Nanobody designs against cytidine deaminase

The target was cytidine deaminase: YMQQEVVLLVTRLGSPLFSGCNIENACYPLSVCAERTAIQKAISEGYKEFRAIAIASDLQDDFISPCGACRQVMREFGTDWAVYMTKLDGTYVVRTVRELLPESFGPEDLQK

The starting nanobody, numbered sequentially like the target: EVQLVESGGGLVQAGGSLRLSCVASGITIDNQFLAWYRQPPGNERDWVATILPDEEVYADSVKGRFTVSRDNAKNTLYLQMNSLEPEDTATYYCWDFSRNIWGQGTLVTVSS

All structures and effects described here came from computational prediction, not measurement, and may not reflect real binding.

The first candidate made two swaps in the binder's CDR2, L52F and D54F. L52 had only grazed the target's A52 and Y84, and D54 its Y84 and Y92. My guess from the predictions is that the pair strengthened binding. F52 packed against the target's V10 and F54 against its Y84, so larger rings may have filled loose space, though neither can be credited alone. The binder's W47 lost its packing on target G14 and S15, while its Q32 gained a hydrogen bond to the backbone of target G90. This became the incumbent, the design to beat.

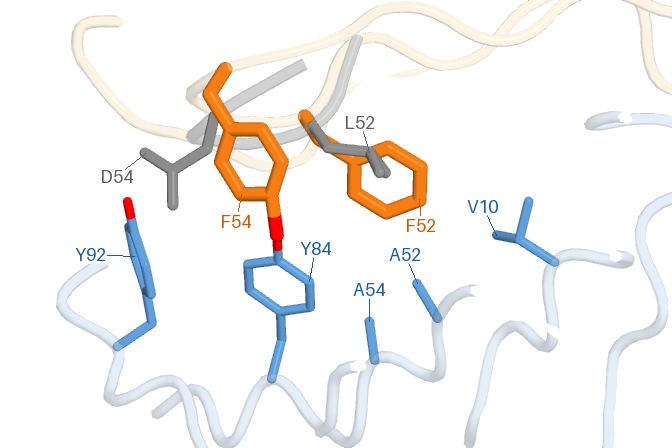
L52F and D54F near target V10, Y84 and Y92, with old side chains gray, new ones orange and target residues blue. In every panel, a dashed line is a polar contact in that particular model; the description keeps to bonds found in a majority of the models.

Next came F33H, Y58L and R99N. In CDR1, F33 had rested on the target's A54, Y84, T86 and Y92, while Y58 brushed its G14 and S15. In CDR3, R99 had hydrogen-bonded to the backbone of target L88 and D89. Here's my read on these swaps: probably a large loss in predicted affinity. No reliable pose emerged. Histidine may have been too polar for that largely hydrophobic patch, or asparagine too short to reach the loop.

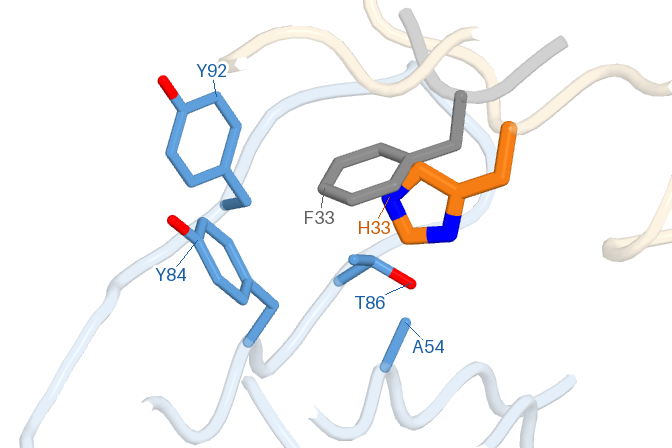
F33H beside target A54, Y84, T86 and Y92.

Another candidate combined F33W, F54D and E55G. F33 had sat on the patch around target Y84, F54 had leaned on that same tyrosine, and E55 had formed a salt bridge with target R51. Probably, going by the model, these left the binder holding the target much more tightly. W33 covered the target's L8, V10, A52, A54 and Y84, suggesting that the broader indole suited this nonpolar strand surface. The restored D54 took over the salt bridge to target R51 and added a backbone hydrogen bond, while F52 moved from target V10 onto R51. Glycine's flexibility may have allowed that rearrangement. All three swaps entered the incumbent, their separate shares unknown.

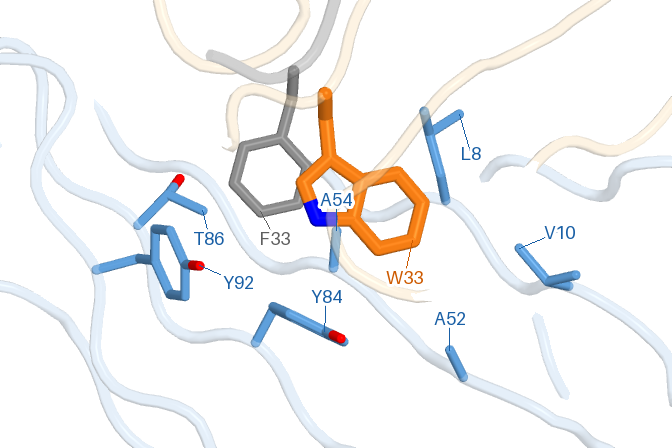
F33W among target L8, V10, A52, A54 and Y84.

A59F and R99H followed. A59 had barely reached the target's S15, and R99 had bonded to the backbone of its L88 and D89. Relative to the incumbent, the pair was predicted to make a poorer binder. F59 found no new packing, and H99 kept hold of target L88 but not D89. The shorter side chain perhaps could not span both backbone sites.

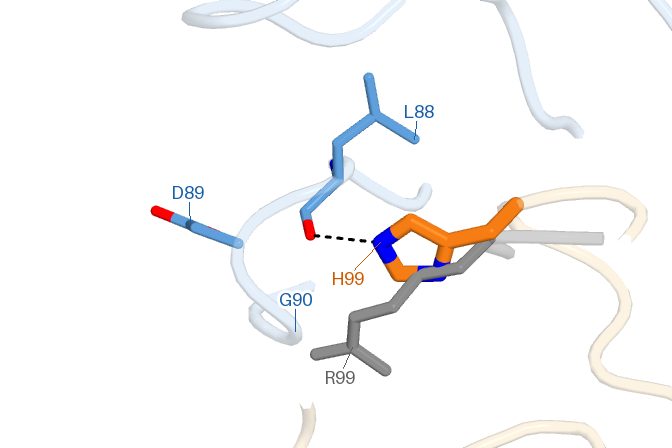
R99H beside target L88, D89 and G90.

The next swaps were E56I and V57T, in CDR2. E56 had lightly touched target R51, and V57 had packed on target G14. With these, predicted binding came out stronger than the incumbent's. I56 made no lasting contact, T57 stayed on G14, and the binder's framework W47 gained packing on target P16. These small changes did not clearly explain the gain. Both swaps were carried forward.

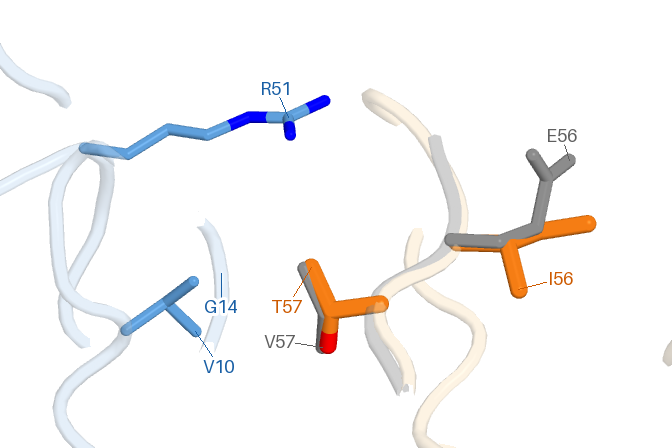
E56I and V57T near target V10, G14 and R51.

P53Y, A59E and R99K were then tried together. P53 had nestled against the target's Y84 and Y92, A59 had skimmed its S15, and R99 had gripped its L88 and D89. My guess from the model is that the trio weakened binding sharply. The complex could not be placed with confidence. Tyrosine may have crowded the space proline occupied, and lysine keeps arginine's charge without its broad hydrogen-bonding group. The incumbent stayed.

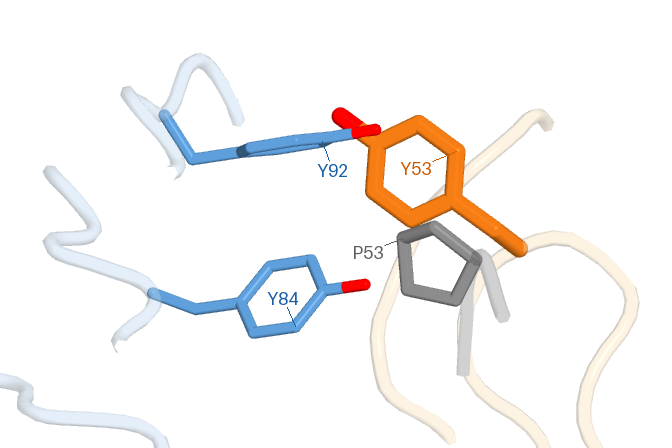
P53Y, overlaid on the incumbent's pose, beside target Y84 and Y92.

Another candidate paired Q32R with I56T. Q32 had packed on target G90 and bonded to its backbone, while I56 had no stable partner. Here's my read on the pair: probably no real difference in predicted affinity. R32 bonded to the backbone of target L88 and D89, but the binder's R99 lost its own bond to D89, and T56 merely brushed target R51. This looked like an even trade, and neither swap was kept.

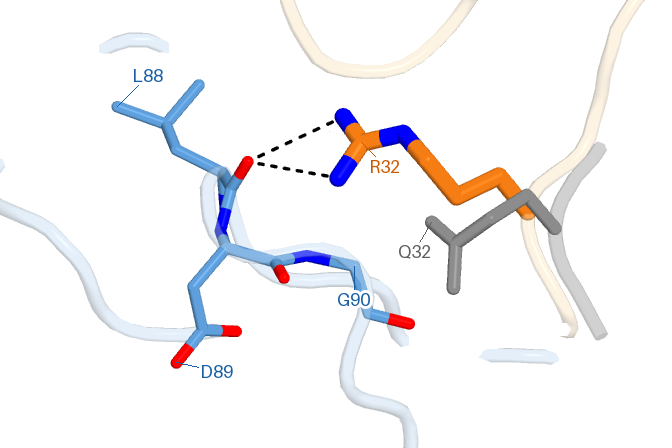
Q32R beside target L88, D89 and G90.

Q32R was also tried with D30E. Whereas Q32 had held target G90, its CDR1 neighbour D30 had made no consistent contact. Probably, these swaps left the modelled binder attached just as tightly. E30 also found no partner, and R32 again took target D89 from the binder's R99. The two arginines seemed to compete for the same loop, and the incumbent was unchanged.

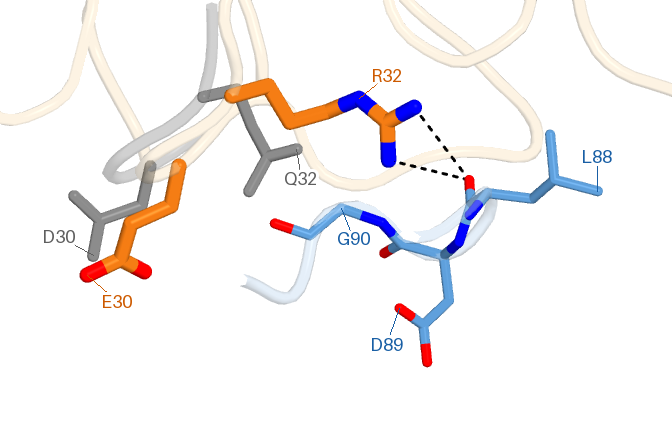
Q32R and D30E, with target L88, D89 and G90.

A59S, F97D and S98E came next. A59 had lain at the edge of target S15. In CDR3, F97 had packed across the target's V6, V7, L8, A54, I55 and A56, and S98 had grazed its A56, T86, K87 and L88. Relative to the incumbent, these made a far poorer binder in the prediction. No dependable pose was found. Burying a carboxylate among nonpolar residues is costly, so F97D was the likeliest cause, though it was not isolated.

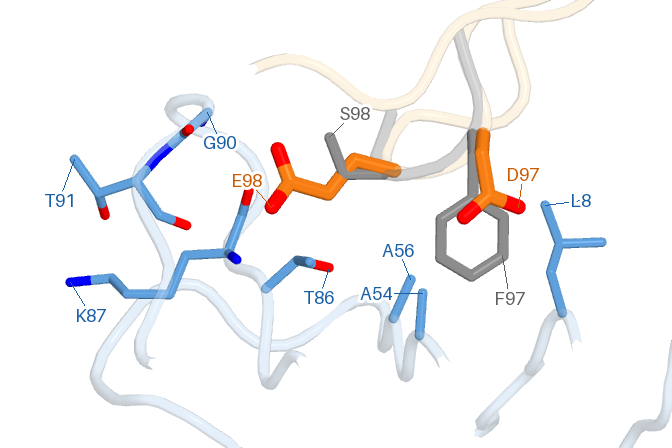
F97D and S98E, overlaid on the incumbent's pose, near target L8, A54, A56, T86 and K87.

The following candidate carried P53A and Y58H. P53 had packed on the target's Y84 and Y92, and Y58 had just reached its G14 and S15. With this pair, computed binding came out far weaker than the incumbent's. H58 remained marginal, and A53 scarcely touched the tyrosines. The binder's F52 and D54 also lost their hold on target R51, salt bridge included. Proline's rigid ring may therefore have both supplied packing and positioned the rest of CDR2.

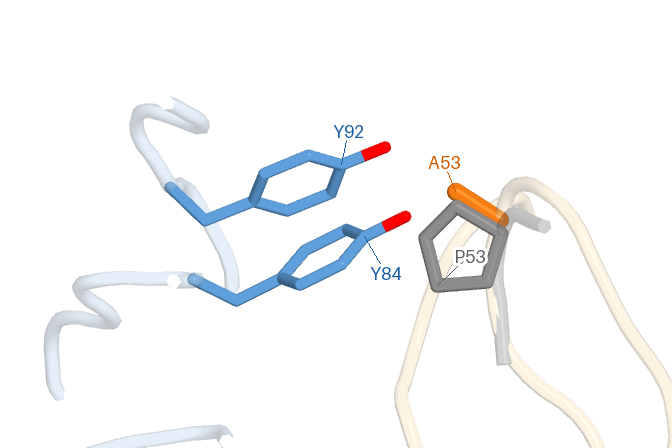
P53A beside target Y84 and Y92.

N31A, P53I and S98H were tested together. N31 had leaned on target Y92, P53 on Y84 and Y92, and S98 had sat loosely near target T86 to L88. My guess is that they greatly weakened binding, as the prediction indicated. The model settled on no trustworthy pose. Losing proline's backbone constraint was again a plausible cause, although histidine could also have crowded the target's loop.

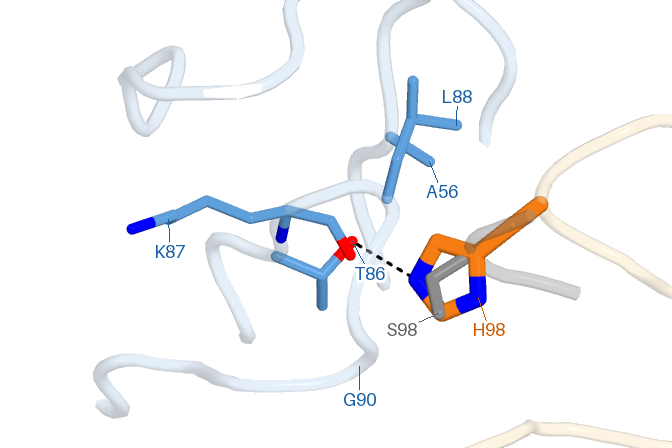
S98H near target A56, T86, K87 and L88.

Then came N31L and D54T. N31 had contacted target Y92, and D54 had made the salt bridge and backbone hydrogen bond with target R51. Here's my read on these two: probably a steep drop in modelled affinity. The binder's placement became uncertain. Neutral threonine cannot form a salt bridge, which may have mattered because the incumbent no longer had E55 to supply one.

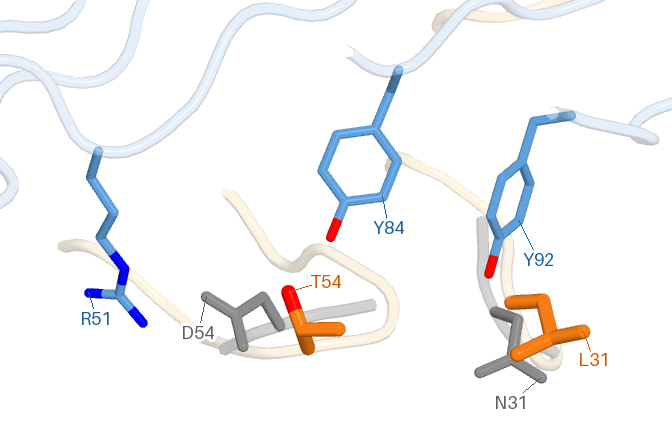
D54T and N31L, overlaid on the incumbent's pose, near target R51, Y84 and Y92.

D54Y was next combined with F97L. D54 had paired with target R51, and F97 had covered the target's strands around L8 and A56. Probably, on the computed evidence, the swaps left the binder far more loosely attached. No convincing pose remained. An aromatic at binder position 54 had been tolerated earlier, but with E55 present. Here the salt bridge had no such backup, and leucine offered less surface than phenylalanine.

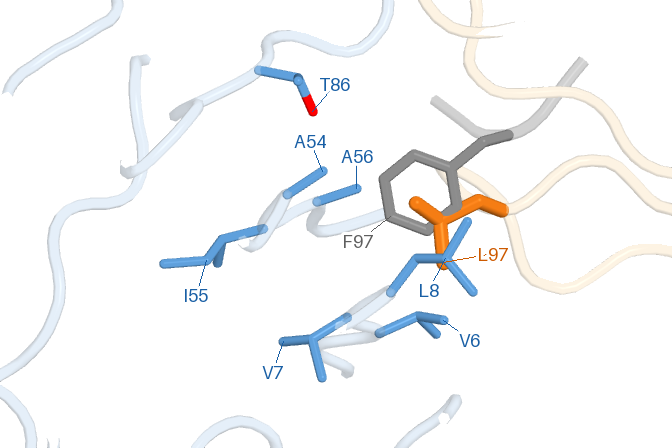
F97L among target V6, V7, L8, A54, I55 and A56.

Another candidate joined A59S to R99L. A59 had hardly touched target S15, while R99 had packed on and bonded to target L88 and D89. Relative to the incumbent, the pair was expected to make a poorer binder. S59 stayed peripheral, and L99 packed on target G90 without the hydrogen bonds, which its side chain cannot make. The binder's W33 and F52 gained contacts, but its N31, Q32 and W47 lost some. New packing apparently did not make up for these losses.

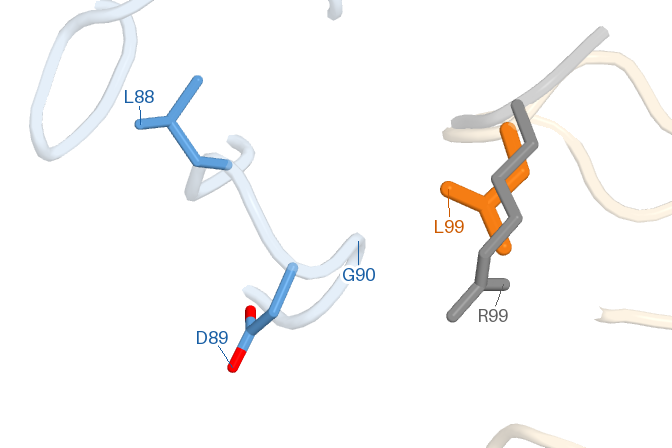
R99L beside target L88, D89 and G90.

N31D, F52T and F97L followed. N31 had rested on target Y92, F52 on target R51 and Y84, and F97 on the strands around target L8. With these swaps, predicted binding came out much weaker than the incumbent's. The model gave no credible pose. Removing two aromatic rings probably stripped away too much packing, though the new charge at binder position 31 may have contributed.

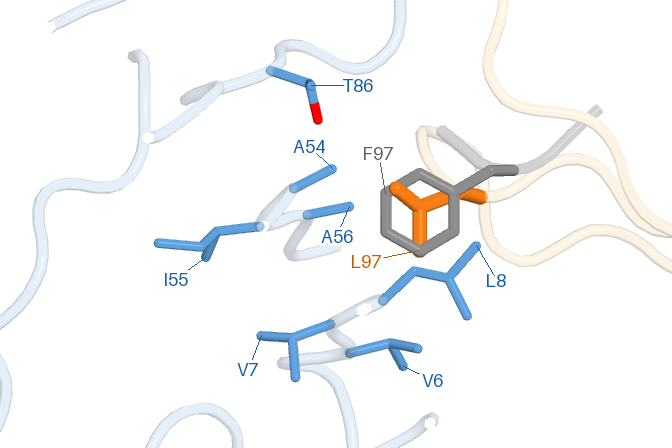
F97L beside target V6, V7, L8, A54, I55 and A56.

F97M and R99K were both CDR3 swaps. F97 had filled the nonpolar patch around target L8 and A56, and R99 had held the backbone of target L88 and D89. My guess from the predictions is that they weakened binding severely. No pose could be trusted. Although both swaps looked conservative, hydrophobicity and charge alone seemed insufficient without the flat ring, the guanidinium group, or both.

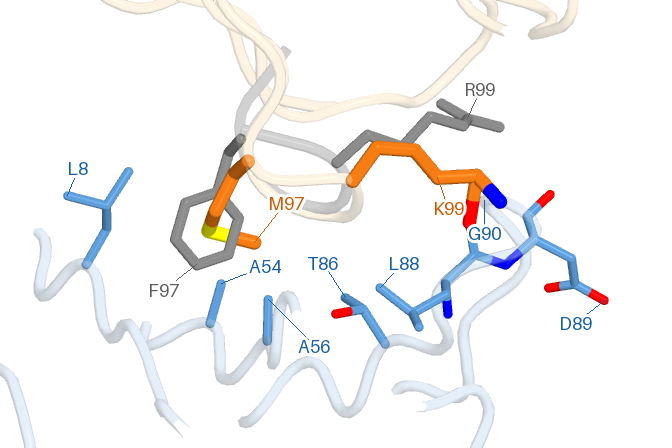
F97M and R99K near target L8, A54, A56, L88 and D89.

The best design overall carried F33W, L52F, E55G, E56I and V57T, with D54 back as it began. It was predicted to bind far better than the start, with moderate confidence in its interface.

Its sequence was: EVQLVESGGGLVQAGGSLRLSCVASGITIDNQWLAWYRQPPGNERDWVATIFPDGITYADSVKGRFTVSRDNAKNTLYLQMNSLEPEDTATYYCWDFSRNIWGQGTLVTVSS

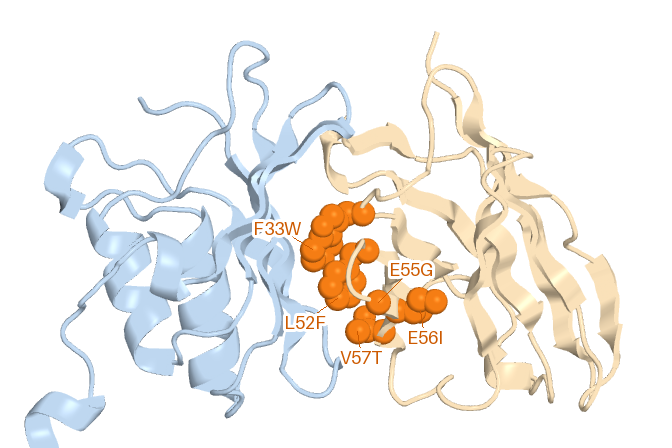
The final complex, with the target pale blue, the binder pale orange and side chains that differ from the start as orange spheres.

For this target, the predictions favored large aromatics on the nonpolar strands: binder W33 over target L8, V10, A52, A54 and Y84, and binder F97 over target V6 to L8 and A54 to A56. In CDR2 they favored F52 against target R51 and Y84, a rigid P53 against target Y84 and Y92, and an acidic D54 for target R51, next to a flexible G55. Binder R99 suited the backbone of target L88 and D89, where a second arginine, at position 32, brought no net gain. The binder's W47 and W95 also packed on the target but were never varied.

The predictions argued against replacing the binder's P53, F97 or R99, even conservatively, putting a small polar residue at position 33, or leaving target R51 without an acidic partner. Binder positions 30, 32 and 56 appeared more forgiving. Since every candidate carried several swaps, these preferences remained inferences from combinations.